# Meeting a basic and aromatic surface on a DUF1722 protein

A surface that mixes lysine and arginine with tyrosine rings and polar amides poses a chemical problem: a binder must cover the nonpolar parts while compensating the polar groups for the water they lose. Our example is a largely helical site on a DUF1722 domain-containing protein from Enterococcus, faced by an 86-residue minibinder.

Target sequence: MNDDNRRLQEFQKSWAQNKYWVMGRSQQAYNAIRQLAKNNQWSDEKQVHYATILASLEEVSPTSKTTRVVAEHIWGYFKKRATPEEKQMFQQLVEDENRIIQEMPRFLKSLQLAYPDAYLAKMRWFDE

Starting binder: DLYKDLGLTQEEYDDLLENDPSKLLSKLQKSDNPLAEQYAYQAALFIDPDDEDPLVVKYAAALAIADNEEEREAAYKEFKKAKRSQ

Structure prediction before any mutation:
Amino acid sequence: MNDDNRRLQEFQKSWAQNKYWVMGRSQQAYNAIRQLAKNNQWSDEKQVHYATILASLEEVSPTSKTTRVVAEHIWGYFKKRATPEEKQMFQQLVEDENRIIQEMPRFLKSLQLAYPDAYLAKMRWFDE
Amino acid sequence: DLYKDLGLTQEEYDDLLENDPSKLLSKLQKSDNPLAEQYAYQAALFIDPDDEDPLVVKYAAALAIADNEEEREAAYKEFKKAKRSQ
């Protein structure tokens, strides 16, 4: 049925854009969605479950710890190209519990703009 | 049967998907099974961007942003013909 295959592909795009946003709010939710992505099959039940998980996270705020986890993943896209000054800034922010939640996303967004990457440009995590 | 063509049970496939998706993508890259492309899409979603294989990371990124079937197929064709360092 073309609708199930189309919805699987729509899930896959949505997940690619949301995965770091989810990771920044709940590792448990992140792992649950990875389980939904297994077996390369989609269904109405999986779609409802995925949508419910995303909706539940709208009320969840990131912490310095969860922001650090996400930041280290996103930093992997830049670390080989980054200047010494950019590496120093990352290291300062990743260790600073008082600055990381607000300043790390802005810093990594500045890197995405300096080193354009079409995948990172679509990441929901940067929208906050 | 894609799992049989890869020399894997479904359980072994799922284990690679969770724990070593880059290795799974390497096996899929070499497969002539007609389902290999669709399963490469799945495996690409499990790739960690900190992976040391830049071709795997580039492929996963291209699939994640593809807007239609033609873009997905183009990304897979580039991946299929690319030479890996491993």
């Amino acid at each position: 049925m073309n609708d199930d295959n189309r919805r699987l592909q729509e899930f896959q795009k949505s997940w690619a854009q949301n995965k770091y946003w989810v990771m920044g709010r709940s590792q448990q939710a992140y792992n649950a969605i990875r389980q939904l992505a297994k077996n390369n099959q989609w269904s109405d039940e999986k779609q409802v479950h995925y949508a419910t998980i995303l909706a539940s996270l709208e009320e969840v705020s990131p912490t310095s710890k969860t922001t650090r986890v996400v930041a280290e993943h996103i930093w992997g896209y830049f670390k080989k190209r980054a200047t010494p000054e950019e590496k120093q800034m990352f290291q300062q922010l990743v260790e600073d519990e008082n600055r990381i939640i607000q300043e790390m996303p802005r810093f990594l967004k500045s890197l995405q703009l300096a080193y354009p990457d079409a995948y990172l440009a679509k990441m929901r995590w940067f929208d906050e | 049967d894609l799992y049989k063509d890869l020399g894997l049970t479904q359980e072994e496939y799922d284990d690679l998907l969770e724990n070593d998706p880059s290795k799974l993508l390497s096996k899929l890259q070499k497969s002539d099974n007609p389902l290999a492309e669709q399963y490469a899409y799945q495996a690409a979603l499990f790739i960690d961007p900190d992976d040391e294989d830049p071709l795997v990371v580039k492929y996963a990124a291209a699939l994640a942003i593809a807007d239609n079937e033609e873009e997905r197929e183009a990304a897979y064709k580039e991946f299929k013909k690319a030479k890996r360092s491993q």

All structures and outcomes here are computed, and none is confirmed by experiment. Each trial edits the baseline, the best binder so far, and its edits carry forward only if the variant improves on it.

## The target's basic patch and the binder's central loop

Trial 1 makes p.Glu18Lys in binder helix 2, where glutamate forms salt bridges with target Arg34 and Lys38. Relative to the baseline, the edit is predicted to make a far poorer binder. The variant cannot be placed reliably on the target, probably because a positive charge now faces two others.

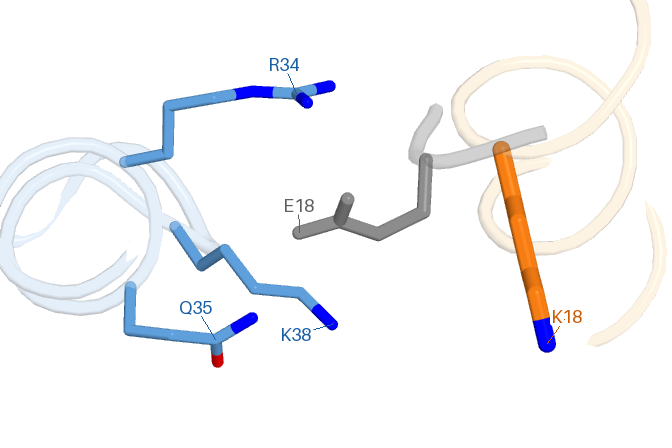
The p.Glu18Lys edit, with the old side chain in gray, the new one in orange, and target Arg34, Gln35 and Lys38 in blue. These views use one predicted model apiece and draw its polar contacts as dashes; the text follows the consensus of the predictions, so the two can differ.

Trial 2 combines p.Pro49Gly, p.Asp50Asn and p.Leu63Gln. In the binder's central loop, Pro49 rests on target Tyr77 and Asp50 pairs with target Lys79, while Leu63 in binder helix 5 has no steady partner. The variant's predicted affinity is lower than the baseline's. Binder Gly49 only grazes the target, and Asn50 trades the salt bridge for packing against target His73. Elsewhere, binder Ala64 loses target Tyr119, and binder Lys58 pairs with target Asp117 but nears the like charge of Arg81. No single edit can be blamed.

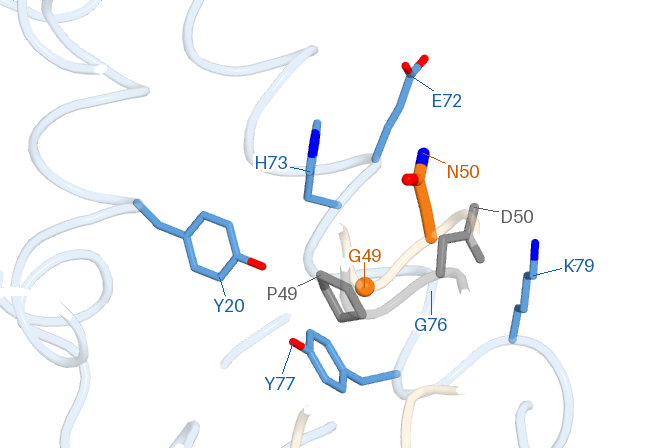
The p.Pro49Gly and p.Asp50Asn edits with target His73, Tyr77 and Lys79.

Trial 3, p.Pro49Val, replaces only the proline lying against target Tyr77. Computed affinity turns out essentially unchanged. Valine scarcely reaches the ring, which suggests that the proline's packing contributes little.

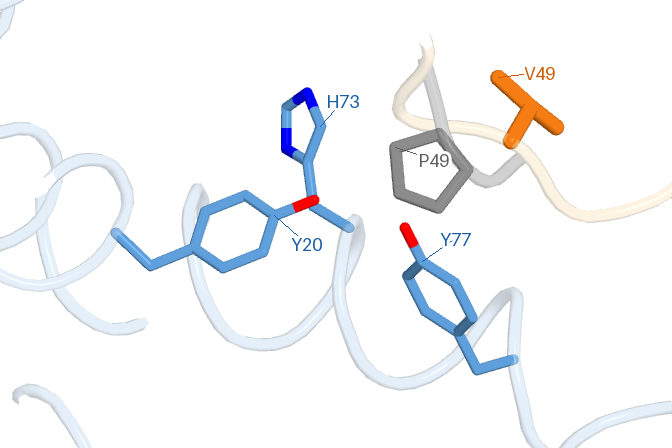
The p.Pro49Val edit with target Tyr20, His73 and Tyr77.

Trial 4 makes p.Asp14Gln in helix 2, where aspartate just brushes target Lys38. With this edit in place, modelled binding is weaker than for the baseline. Glutamine skims target Lys38 and Asn39, while binder Glu18 loses its bridge to target Arg34 and binder Arg72 its packing on target Gln9. An acid may help near this basic patch even without pairing directly.

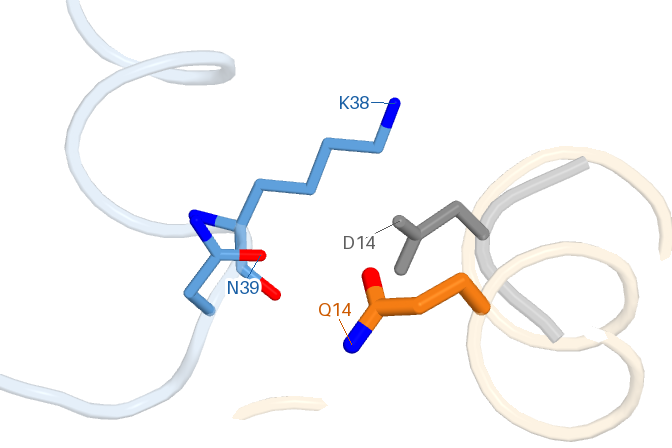
The p.Asp14Gln edit with target Lys38 and Asn39.

Trial 5, p.Glu18Gln, returns to the glutamate bridging target Arg34 and Lys38. Relative to the baseline, it is predicted to disfavor complex formation strongly, and no dependable binding arrangement emerges. Glutamine keeps roughly the shape of glutamate, so the negative charge itself appears to matter.

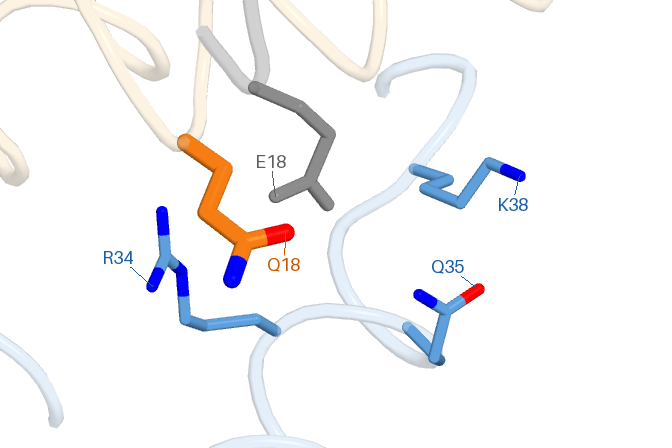
The p.Glu18Gln edit with target Arg34, Gln35 and Lys38.

## Binder helix 4 and the adjoining loop

Trial 6 makes p.Leu45Tyr in helix 4, where leucine lies against target Gln12 and Ala16. The edit is expected to make a much poorer binder than the baseline. The position of the binder becomes uncertain, perhaps because the long, hydroxyl-tipped ring does not fit against the target helix.

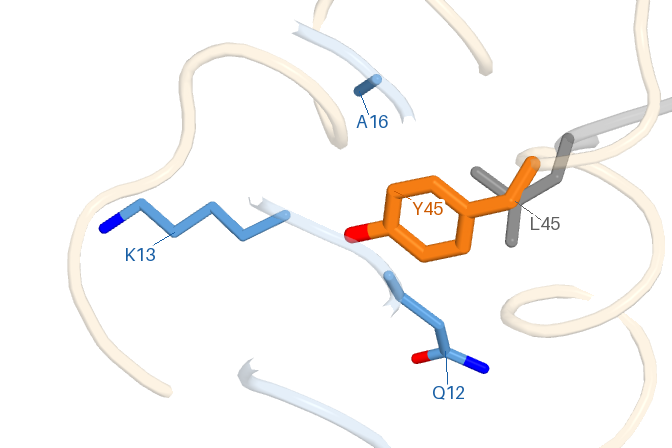
The p.Leu45Tyr edit with target Gln12, Lys13 and Ala16.

Trial 7 makes p.Pro49Gly alone, removing the ring that leans on target Tyr77. The variant's computed affinity is far higher than the baseline's. Glycine lightly touches target Tyr20, His73, Gly76 and Tyr77, and binder Asp48 gains a hydrogen bond to target Tyr20. Since valine brings no gain, glycine's small size or backbone freedom probably lets the loop settle. The loss in trial 2 thus points to one or both companion edits. This variant becomes the baseline.

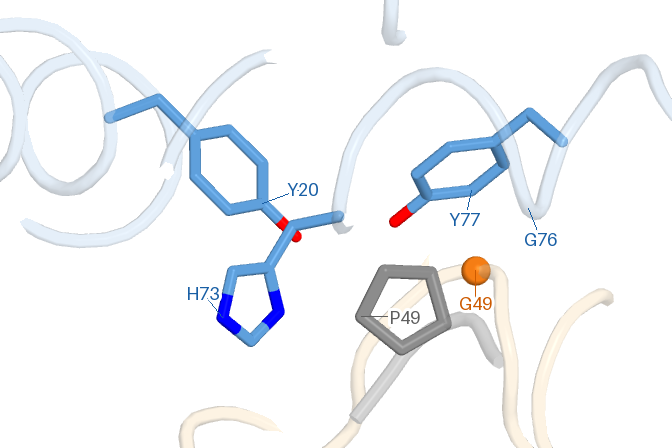
The p.Pro49Gly edit with target Tyr20, His73, Gly76 and Tyr77.

## The target's first helix and Tyr119

Trial 8 makes p.Arg72Asn in helix 6, where arginine lies along target Gln9 and hydrogen-bonds to it. Predicted affinity turns out far lower, with no well-defined complex. Asparagine is plausibly too short to do the same work.

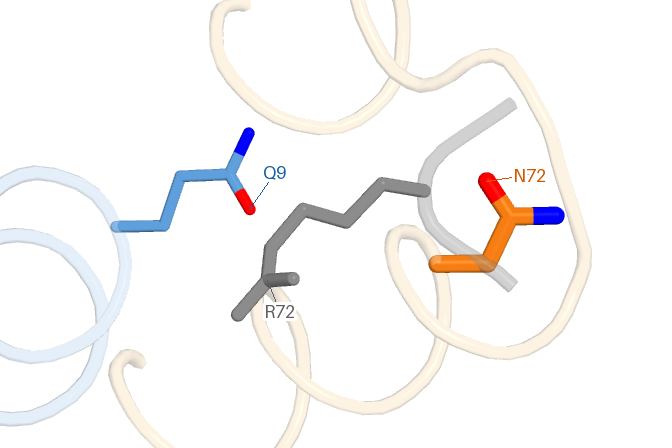
The p.Arg72Asn variant laid onto the baseline's pose, with target Gln9.

Trial 9 combines p.Gln10Ile, p.Asp48Ser and p.Arg72Tyr. Binder Gln10, in helix 2, grazes target Asn39, and binder Arg72 holds target Gln9. Binder Asp48 pairs with target Lys19 and hydrogen-bonds to target Tyr20 and His73. With these edits in place, modelled binding is far weaker than for the baseline. No reliable placement remains. Removing several polar links is a likely cause, though their shares cannot be separated.

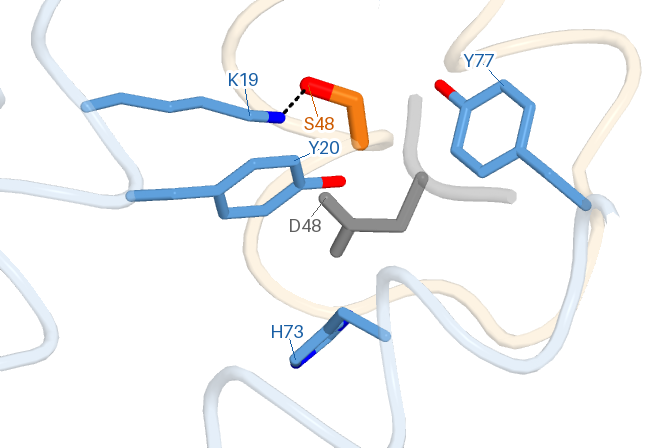
The p.Asp48Ser edit with target Lys19, Tyr20 and His73.

Trial 10 makes p.Ala61Leu in helix 5, where the alanine methyl sits on target Tyr119. Relative to the baseline, the edit is predicted to disfavor complex formation greatly. Leucine's particular shape may fit poorly, but there is no trustworthy structure in which to check.

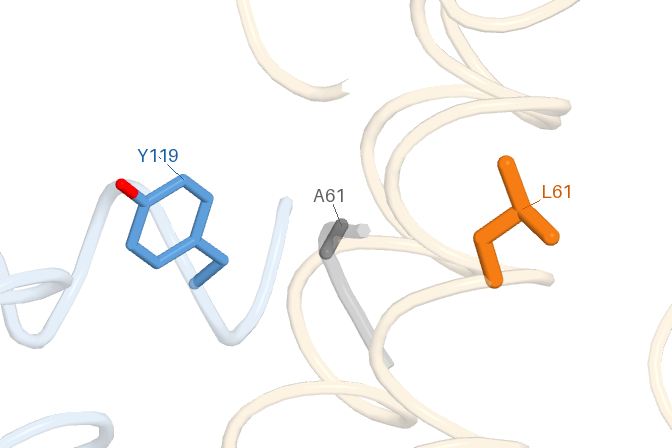
The p.Ala61Leu variant laid onto the baseline's pose, with target Tyr119.

## The binder's charged and nonpolar contacts

Trial 11 combines p.Asp14Gly, p.Asp50His and p.Asp67His. Among these binder residues, Asp14 now has no steady partner, Asp50 skims target Gly76 and Lys79, and the loop residue Asp67 pairs with target Lys13. The edits are predicted to make a far poorer binder than the baseline. Binder Gly14 brushes target Lys38 and His50 meets target His73, but His67 holds nothing steadily. Binder Glu18 also loses its bridge to target Arg34. Removing three acids probably weakens attraction to this basic site.

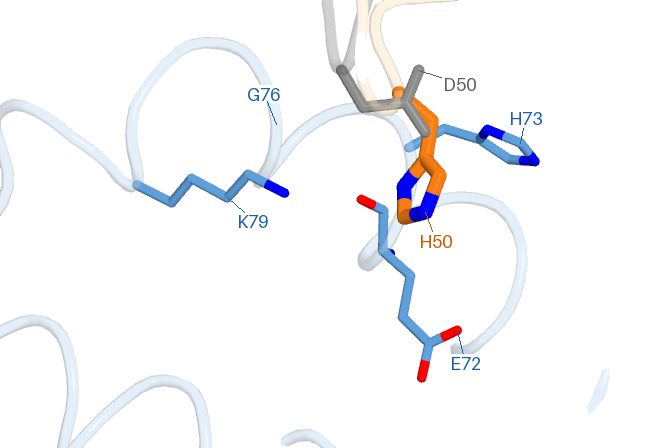
The p.Asp50His edit with target His73, Gly76 and Lys79.

Trial 12 makes p.Phe46Asp in helix 4, where the ring covers target Arg34 and Ala37. The variant's expected affinity is far below the baseline's. Aspartate gains a salt bridge to target Arg34 but loses Ala37. Apparently a new charge pair cannot replace broad nonpolar contact here.

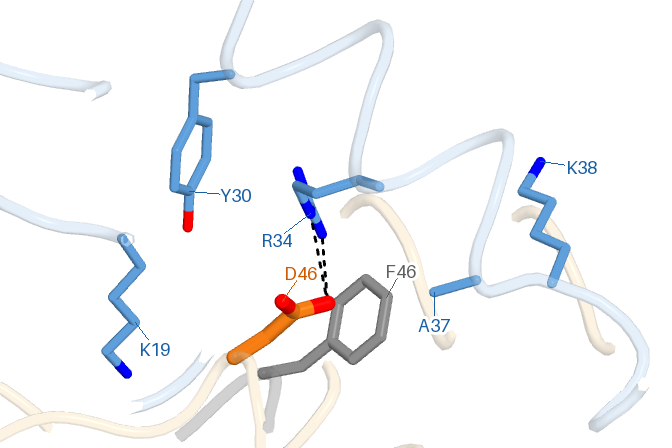
The p.Phe46Asp edit with target Arg34, Ala37 and Lys38.

Trial 13 combines p.Gln38Glu, p.Asp50Leu and p.Arg72Pro. In the binder, Gln38 of helix 4 rests on target Asn40, Asp50 grazes target Gly76 and Lys79, and Arg72 bonds to target Gln9. Computed affinity turns out far lower, and the arrangement of the complex is unresolved. Proline removes the arginine's hydrogen-bonding group and may distort helix 6, although either other edit could contribute.

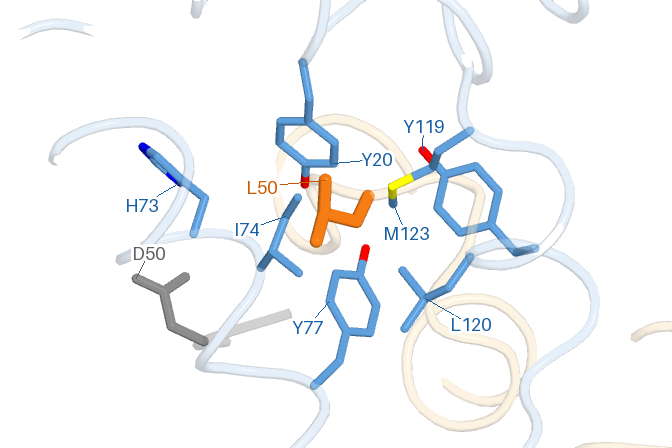
The p.Asp50Leu edit, with the variant laid onto the baseline's pose, and target Tyr20, His73 and Tyr77.

Trial 14 repeats p.Glu18Lys on the Gly49 baseline, where the glutamate bridges target Arg34 and Lys38 and also hydrogen-bonds to target Gln35. With lysine in place, predicted binding is far weaker. Again no credible complex results, so the altered loop seemingly cannot offset charge reversal.

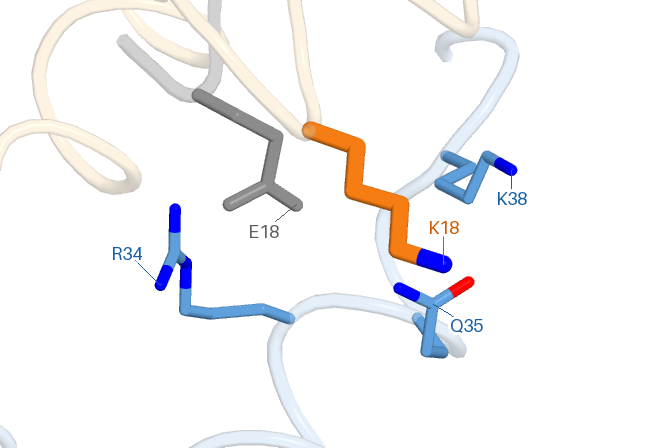
The p.Glu18Lys edit with target Arg34, Gln35 and Lys38.

## Binder helix 5 and the target's tyrosines

Trial 15 combines p.Leu45Phe, p.Ala61Pro and p.Glu69Asp. Binder Leu45 contacts target Gln12, Trp15 and Lys19, binder Ala61 meets target Tyr119, and Glu69 in binder helix 6 hydrogen-bonds to target Gln9. Relative to the baseline, the edits are predicted to disfavor complex formation strongly. All three replacements keep those partners, yet binder Ala64 and Arg72 lose their packing on target Tyr119 and Gln9, respectively. Proline may strain helix 5, but its effect is not isolated.

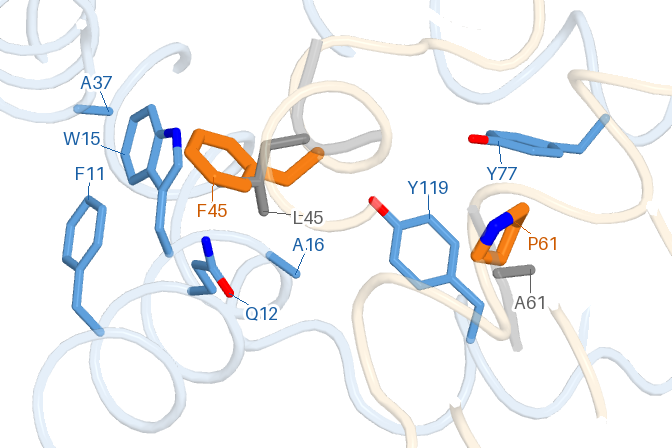
The p.Leu45Phe and p.Ala61Pro edits with target Gln12, Trp15 and Tyr119.

Trial 16 combines p.Gln29Ala, p.Asp50Asn and p.Ala61Ile. In the binder, Gln29 of helix 3 has no steady partner, Asp50 skims target Gly76 and Lys79, and Ala61 sits on target Tyr119. The edits are predicted to make a better binder than the baseline. Binder Asn50 hydrogen-bonds to target Lys79 and the backbone of target Glu72, while binder Ile61 spans target Tyr77 and Tyr119. Binder Ala29 stays unengaged, and Asp48 loses its bond to target Tyr20. The new contacts plausibly outweigh that loss, but credit belongs to the set, and all three edits carry forward.

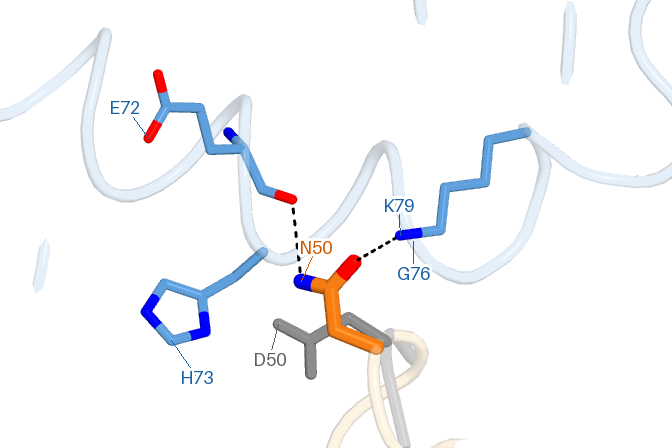
The p.Asp50Asn edit with target Glu72, His73 and Lys79.

Trial 17, p.Ile61Asn, replaces the isoleucine touching target Tyr77 and Tyr119. The variant's modelled affinity is higher than the baseline's, and the edit is kept. Asparagine retains only target Tyr119. Hydrogen bonds involving backbone atoms appear between binder Gln38, Ala64 and Ala66 and target Asn40, Gln17 and Lys13, respectively. Binder Gln42 loses its bond to target Ala37, and binder Asp67 its bridge to target Lys122. The gain may come from a small reseating of the binder, since size alone cannot explain the preferences at this position.

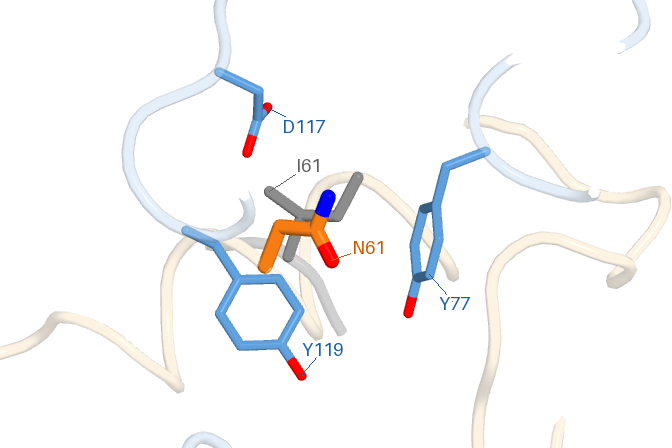
The p.Ile61Asn edit with target Tyr77, Asp117 and Tyr119.

## The whole interface

The best design carries p.Gln29Ala, p.Pro49Gly, p.Asp50Asn and p.Ala61Asn, and is predicted to bind far better than the start, with a confidently modelled interface.

Final binder: DLYKDLGLTQEEYDDLLENDPSKLLSKLAKSDNPLAEQYAYQAALFIDGNDEDPLVVKYANALAIADNEEEREAAYKEFKKAKRSQ

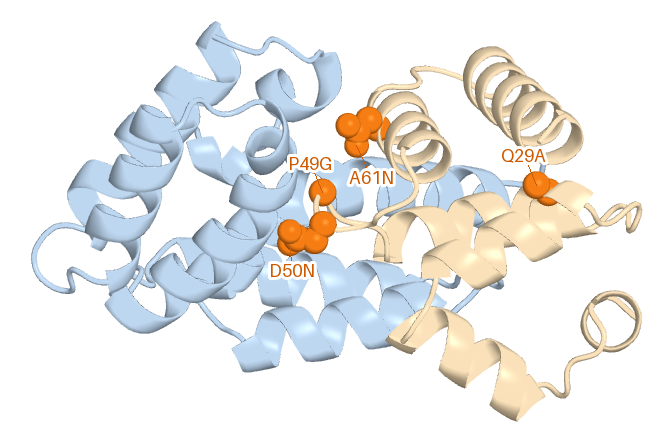
The final complex, with the target in pale blue, the binder in pale orange, and side chains that differ from the start as orange spheres.

The predictions favor a binder with an acid at position 18 facing target Arg34 and Lys38, supported by nonpolar packing from binder Leu45 and Phe46 and by a long arginine at 72 reaching target Gln9 and Gln12. They favor keeping binder Asp14 and, on evidence from combined edits only, Asp48 and Asp67. The binder's loop does best with glycine at 49, while asparagine at 50 offers hydrogen bonds whose separate value is untested. At binder position 61, against target Tyr119, asparagine is preferred to isoleucine, and alanine to leucine.

In the binder, the predictions argue against neutralizing or reversing Glu18, placing tyrosine at 45, exchanging Phe46 for aspartate, or shortening Arg72. Proline in the contacting helices is also suspect. This target appears to reward negative charge near its basic residues, provided the nonpolar packing stays intact.